The target is the ribonuclease P protein component from Halorhodospira.

Target sequence: MSADERFPRGARLLRRREFEGVLRAPEWRTANRYFRVSARQNQCGRPRLGLAVPKRVLRLAIQRHRVKRIIRESFRVRQGGLPDHDFVVGVRGAVAEADNATLFSALEELWAHARGRPCDGS

Starting antibody Fv, numbered sequentially along each chain: VH: EVQLVESGAEVKKPGSSVKVSCMASGGSFRGYFYSWVRQAPGQGLEWMGGINTGLGRANYAQKFQGRVTITADASTSTVYMELSSLRSEDTAVYYCARINWLVVDDNTTSVIDVWGQGTTVTVSS VL: QSALTQPASLSGSPGQSITISCSGSSSKDIDWDEVSWYQQHPGKAPKLIIYDVDNRPSGVSDRLSGSKSGTTASLTISGLQAEDEADYYCSSEASDGGYVFGGGTKLTVL

Modelled complex:
């Protein structure tokens, strides 16, 4: 299994504090029909990802697992072009009925918004 | 707490343009989405458009596409709305409004959490 | 008009409960899990009173509550008081990041 097929531990927002910090005080945000992205510069030297896929939006575990997998895969493929930010990706209700290709295209649109954003300071 | 302070009332002729300013003070400006919402006398709220100050991108309601321009100046923490080719039915109060994403159960929801006091624009011949 | 339909006016007596509806077609452009409500007194800017269907911002009375069923959101005001006389708007974020407002409901307290 290559590193491209794994989501490395260093690329994840593992602590609740980190996750909530991005949600409550993002430096920038963007959205489309399916997803919301909140982002904040980090000091970790790489982009990191947190997921907000609550049961209230997707009731079935298999739905949540599907959407989480799509988000992680999209991030993994695109992370080389992203700034050193913590990204929290939240879902909107429309994801439940969208096919995989639609969701990947929607995420590509959001990553394109993130490209070229500088890391401030250091 | 953020406050949105709008420019003063305007009286305009049909066919002219108006540019309303909205300065954010007392809090963060960058990274929020700022909208313009108007209200004609005795009428409801109508979303006109907004700007993502983090990305520098504006979007507009279809009704106003081509007549409205929304811009932002981060150095002065100010958002502007310019409406051209004014008609009498553009007589309204113009609100600037900040969109925030509030945290609910480890997710966010979009709200307008701060409103300006409104700018009255009167279009008469 | 608006994709969100509200009654134009409602009235109630002090102490009663009243419910303001906000409904739409089965359109997929409205996320009914994220409906917000705004209160506007005459001559004032609107104020957020309910978000995400049923959450109250700090400082909003617990007499105001929200709910939804299918493609209808509802705002309920219990223990109606004179200061509840205002215009009420439901709203939702559109798919393009814009906003949609209902047509508004003028609530009169008799």

All structures and binding effects here are computed predictions, not laboratory measurements.

What does VH L55A/S110Y with VL E34Q do? VH Leu55 packs on target His113, VH Ser110 grazes target Arg36, and VL Glu34 forms a salt bridge with that arginine.

Result: Predicted affinity is much lower, and the mutant cannot be placed reliably. Lost packing, lost charge or tyrosine's bulk could each be responsible.

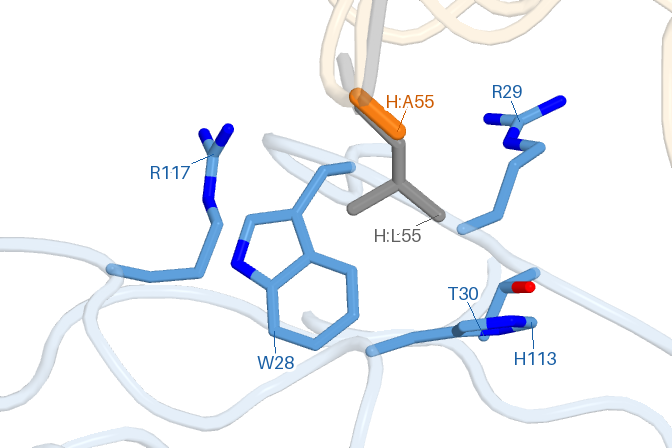
VH L55A near target Trp28 and His113, with the old side chain gray, the new one orange and target residues blue. Dashes in these pictures mark polar contacts in a single prediction; the text counts only contacts that most of the models share.

How does VH S28N/Y32Q/D106H fare? VH Ser28 has no steady contact, and VH Tyr32 lies against target Arg29. VH Asp106 pairs with target Arg16 but sits near the like-charged target Glu20.

Result: Predicted affinity is higher, making this the running best. VH Gln32 hydrogen-bonds to target Arg29, while VH His106 packs on target Arg16 and Phe19 and hydrogen-bonds to Glu20. Relieved repulsion may contribute.

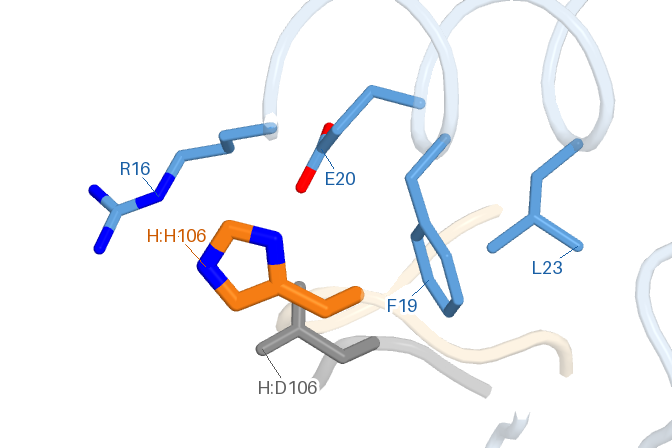
VH D106H with target Arg16, Phe19 and Glu20.

What about VH V103L/T108V, in CDR-H3? VH Val103 rests on target Leu23 and Arg24, and VH Thr108 also touches that leucine.

Result: The mutant becomes the running best, with much higher predicted affinity. In a shifted pose, VH Leu103 packs on target Arg16 and Phe19, making a backbone hydrogen bond with the arginine. VH Val108 covers target Leu23 and Gly90. A longer side chain and a methyl in place of a hydroxyl probably suit this partly nonpolar surface.

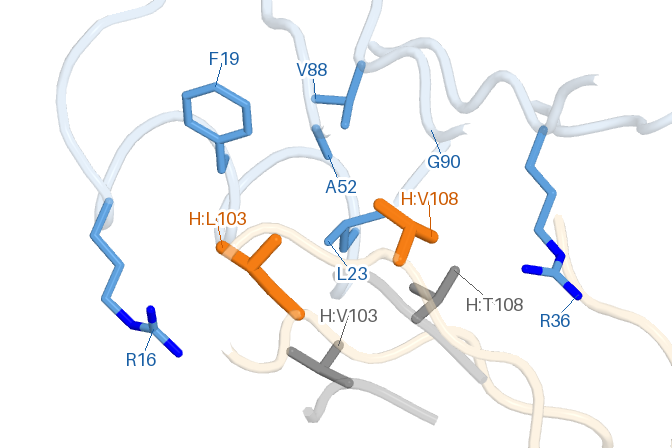
VH V103L/T108V with target Arg16, Phe19, Leu23 and Gly90.

What follows from VH R30T/G31D with VL S95D? VH Arg30 and Gly31 skim the target around Pro26 and Glu27, and VL Ser95 makes a backbone hydrogen bond with target Arg92.

Result: Predicted affinity is much lower. VH Asp31 gains packing on target Trp28 and a salt bridge with Arg117, while VH Leu55 leaves target Thr30. The contacts do not readily explain so large a drop.

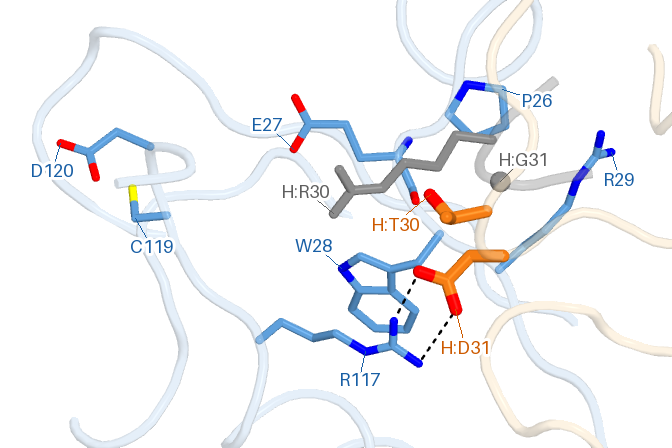
VH R30T/G31D with target Glu27, Trp28 and Arg117.

And VH R57G/I99T with VL D52E? VH Arg57 brushes target His113, VH Ile99 has a backbone hydrogen bond with target Arg29, and VL Asp52 forms a salt bridge with target Arg56.

Result: This mutant has lower predicted affinity. VH Thr99 keeps its bond, but VL Glu52 merely packs on target Arg56, leaving the salt bridge to VL Asp54. The longer acid may fit less well.

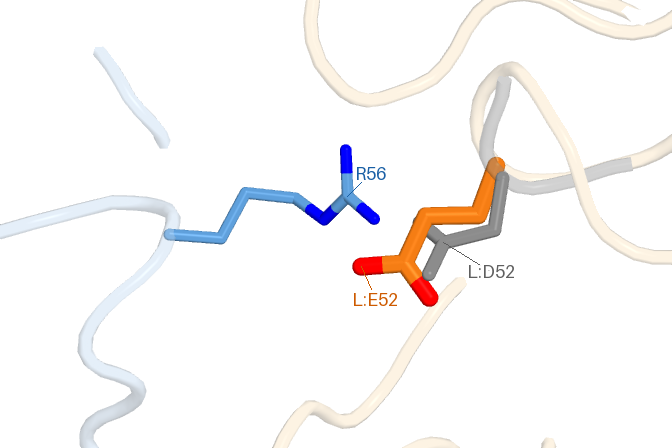
VL D52E beside target Arg56.

How does VH F33A/G54E with VL D52N compare? VH Phe33 packs on target Arg29, VH Gly54 lightly touches target Glu27 and Trp28, and VL Asp52 pairs with target Arg56.

Result: Predicted affinity is about the same, so the running best stays. VH Ala33 scarcely reaches target Arg29, and VL Asp54 again takes over the salt bridge. VH Glu54 packs on target Trp28 and pairs with Arg117, so gains may offset losses.

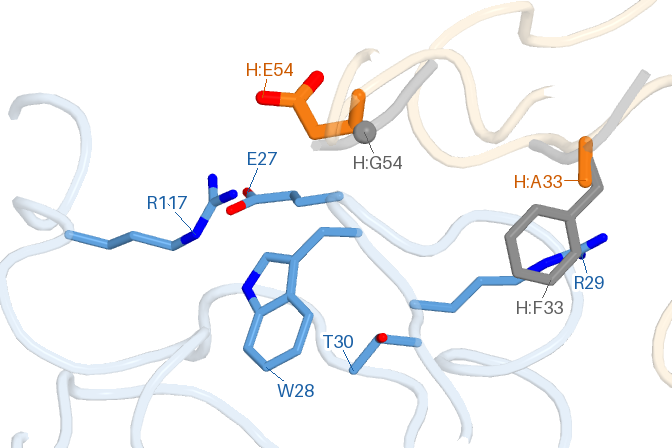
VH F33A/G54E with target Trp28, Arg29 and Arg117.

What happens with VH L55A/D105I/S110D? VH Leu55 now lies against target Trp28, Thr30 and His113. VH Asp105 grazes target Pro54, and VH Ser110 grazes target Arg36.

Result: Predicted affinity is far lower, with no dependable pose. Alanine is probably too short to replace leucine's packing, though the other changes may matter too.

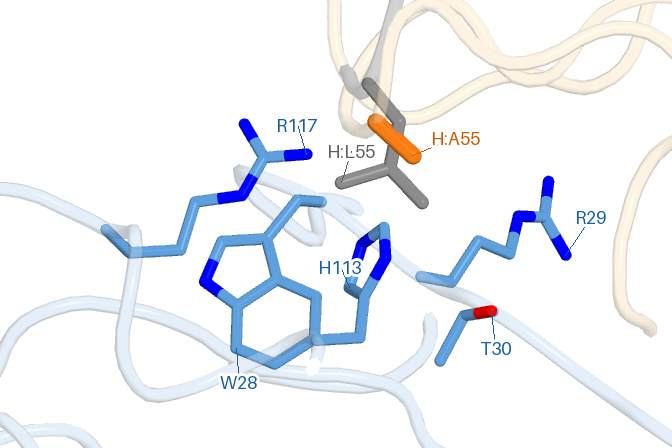
VH L55A with target Trp28, Thr30 and His113.

What is the effect of VH G31H/F33Y, in CDR-H1? VH Gly31 skims target Pro26 through Arg29, and VH Phe33 rests on that arginine.

Result: The mutant is much lower in predicted affinity. Both new rings make only glancing contact, and VH Leu55 loses target Thr30. Since alanine at VH 33 was tolerated, added bulk seems a likelier cause than lost packing.

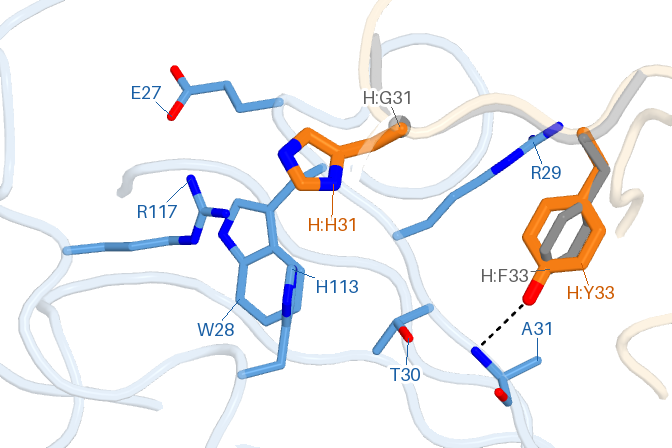
VH G31H/F33Y with target Glu27, Trp28 and Arg29.

Where does VH W101I with VL E34A lead? VH Trp101 spreads over target Arg29, Thr30, Ala31 and Arg36, and VL Glu34 pairs with target Arg36.

Result: Predicted affinity is much lower. The pose moves, VH Ile101 settles on target Leu23, Pro26 and Arg29, and VL Ala34 has no steady partner. Although VL Asp31 picks up the salt bridge, the ring and the glutamate together probably anchored the earlier arrangement.

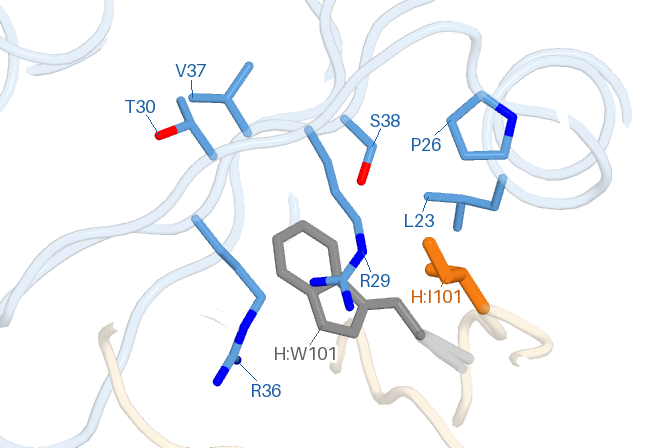
VH W101I with target Leu23, Pro26, Arg29 and Arg36.

How about VH L55V/L103R? VH Leu55 packs on target Trp28, Thr30 and His113, and VH Leu103 on target Arg16 and Phe19.

Result: Here predicted affinity is far lower. VH Val55 only brushes target Arg117, while VH Arg103 lies on target Phe19 and Leu23 and gives up Arg16. Valine may be too short, and a positive charge may be unwelcome near target Arg16.

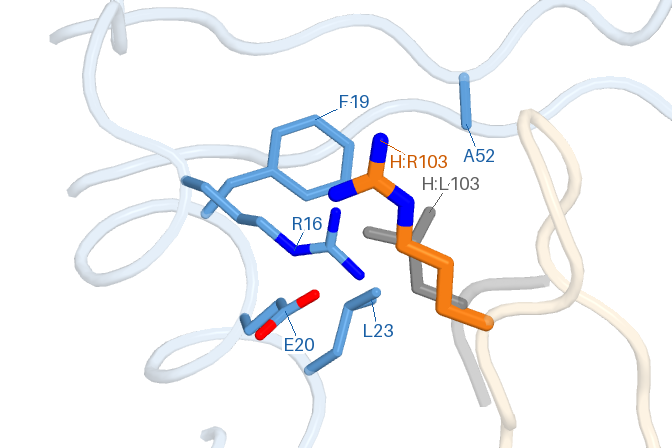
VH L103R with target Arg16, Phe19 and Leu23.

What comes of VH D105T/S110D with VL K28R? All touch the target only lightly: VH Asp105 at Pro54, VH Ser110 at Arg36 and VL Lys28 at Arg33.

Result: Predicted affinity is much lower, and no reliable pose emerges. Every mutant replacing VH Ser110 has ended this way, suggesting that it supports the loop's shape or has little room, though it never changes alone.

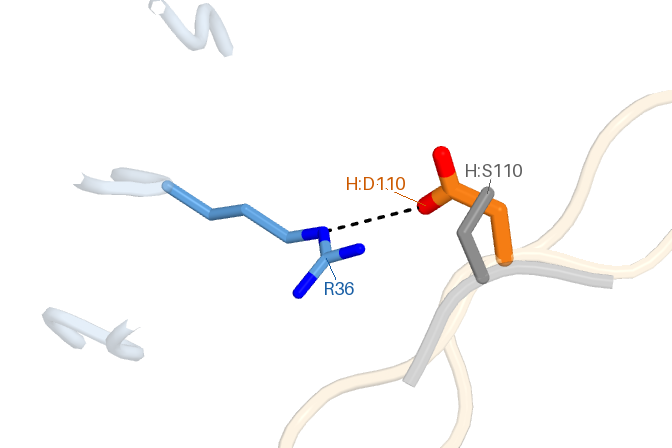
VH S110D beside target Arg36.

What does VH R30Y/G31L/L55G bring? VH Arg30 and Gly31 lie loosely by target Pro26 and Glu27, while VH Leu55 covers target Trp28, Thr30 and His113.

Result: It brings much lower predicted affinity. VH Leu31 reaches target Trp28, but VH Gly55 makes no steady contact. Losing the leucine's packing, or glycine's flexibility at VH 31, could explain this.

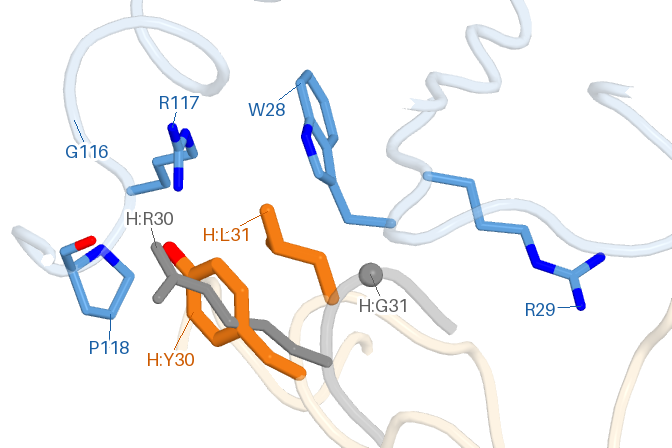
VH R30Y/G31L with target Trp28, Arg29 and Arg117.

How does VH R30S/W101Y/N107S do? VH Arg30 grazes target Pro26 and Glu27, VH Trp101 spans target Arg29 to Ala31 plus Arg36, and VH Asn107 rests on target Pro54.

Result: Predicted affinity is essentially unchanged, and the changes are not kept. VH Tyr101 still packs on both arginines, and VH Ser107 adds a hydrogen bond to target Arg56. An aromatic face against these positive side chains may be the main need at VH 101.

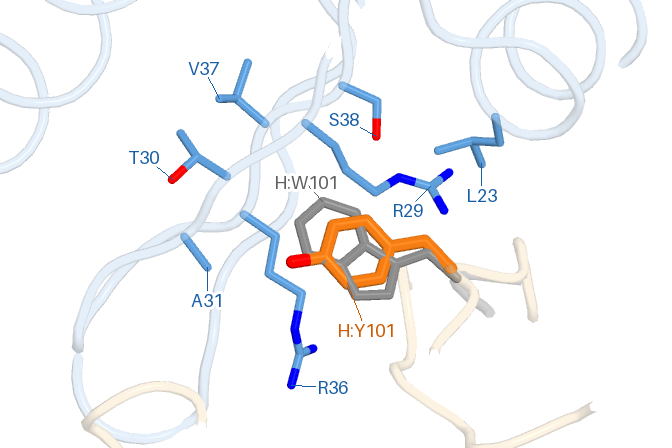
VH W101Y with target Arg29, Thr30, Ala31 and Arg36.

What about VH F33V/W101Y/V108P? VH Phe33 and Trp101 both pack on target Arg29. VH Val108 covers target Leu23 and Gly90 and makes a backbone hydrogen bond with target Arg36.

Result: Predicted affinity ends up much lower. VH Val33 and Tyr101 still reach target Arg29, but VH Pro108 keeps only target Leu23, and VH Leu103 slips off target Phe19. Proline, which stiffens a loop and lacks a backbone NH, is the likeliest cause, since this tyrosine was tolerated before.

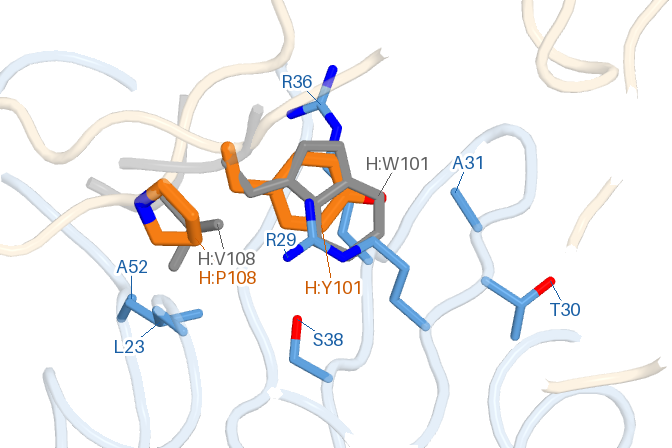
VH W101Y/V108P with target Leu23, Arg29 and Arg36.

What is the outcome of VH G54S/R57T/H106D? VH Gly54 skims target Glu27 and Trp28, and VH Arg57 brushes target His113. VH His106 now hydrogen-bonds to target Val53, backbone to backbone.

Result: With higher predicted affinity, this is the new running best. VH Ser54 packs on target Trp28 and hydrogen-bonds to the backbone of Arg29, while VH Thr57 has no steady contact. The restored VH Asp106 keeps the backbone bond and packs on target Pro54. Since the pose has moved, it no longer sits by target Glu20, which may explain why aspartate now suits.

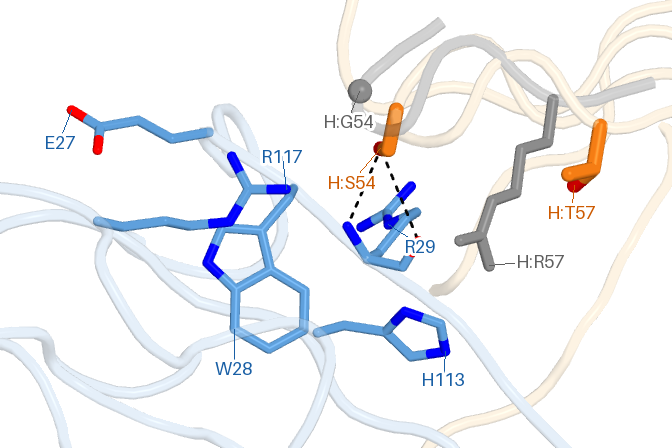
VH G54S/R57T with target Trp28, Arg29 and His113.

What does VH R30P with VL D52S do? VH Arg30 grazes target Pro26, and VL Asp52 holds target Arg56 through a salt bridge and a backbone hydrogen bond.

Result: Predicted affinity is lower. VL Ser52 still hydrogen-bonds to target Arg56, but no acid takes over the salt bridge. That loss, or proline's rigidity, may be the cost.

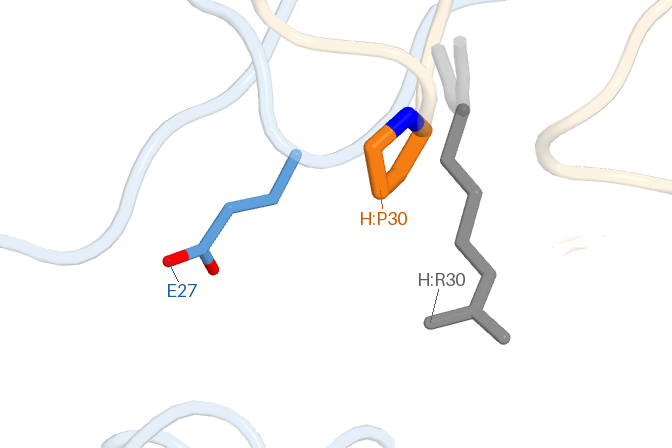
VH R30P near target Glu27.

The best design overall carries VH S28N/Y32Q/G54S/R57T/V103L/T108V. Its predicted affinity is much higher than at the start, and its interface is modelled with confidence.

Final sequence: VH: EVQLVESGAEVKKPGSSVKVSCMASGGNFRGQFYSWVRQAPGQGLEWMGGINTSLGTANYAQKFQGRVTITADASTSTVYMELSSLRSEDTAVYYCARINWLLVDDNVTSVIDVWGQGTTVTVSS VL: QSALTQPASLSGSPGQSITISCSGSSSKDIDWDEVSWYQQHPGKAPKLIIYDVDNRPSGVSDRLSGSKSGTTASLTISGLQAEDEADYYCSSEASDGGYVFGGGTKLTVL

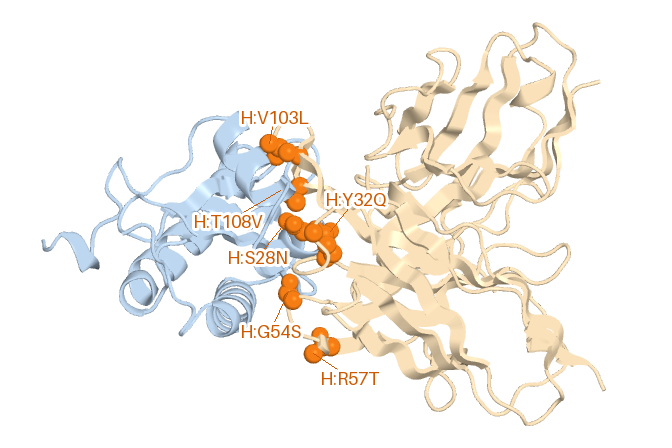
The final complex, with the target pale blue, the binder pale orange and side chains that differ from the start as orange spheres.

Because changes always come in groups, the lessons for single positions are inferences. The predictions favor nonpolar packing from VH: Leu103 on target Arg16 and Phe19, Val108 on target Leu23 and Gly90, Leu55 on target His113, and an aromatic ring at VH 101 against target Arg29 and Arg36. Serine suits VH 54, beside target Trp28. From VL they favor acids facing the target's arginines: Glu34 and Glu93 for target Arg36, Glu93 also for target Arg92, Asp29 for target Arg33, and Asp52 for target Arg56.

They disfavor shortening VH Leu55, replacing VH Gly31, VH Ser110 or VL Glu34, and placing arginine at VH 103 or proline at VH 108. On this arginine-rich surface, an extra salt bridge does not by itself ensure higher predicted affinity.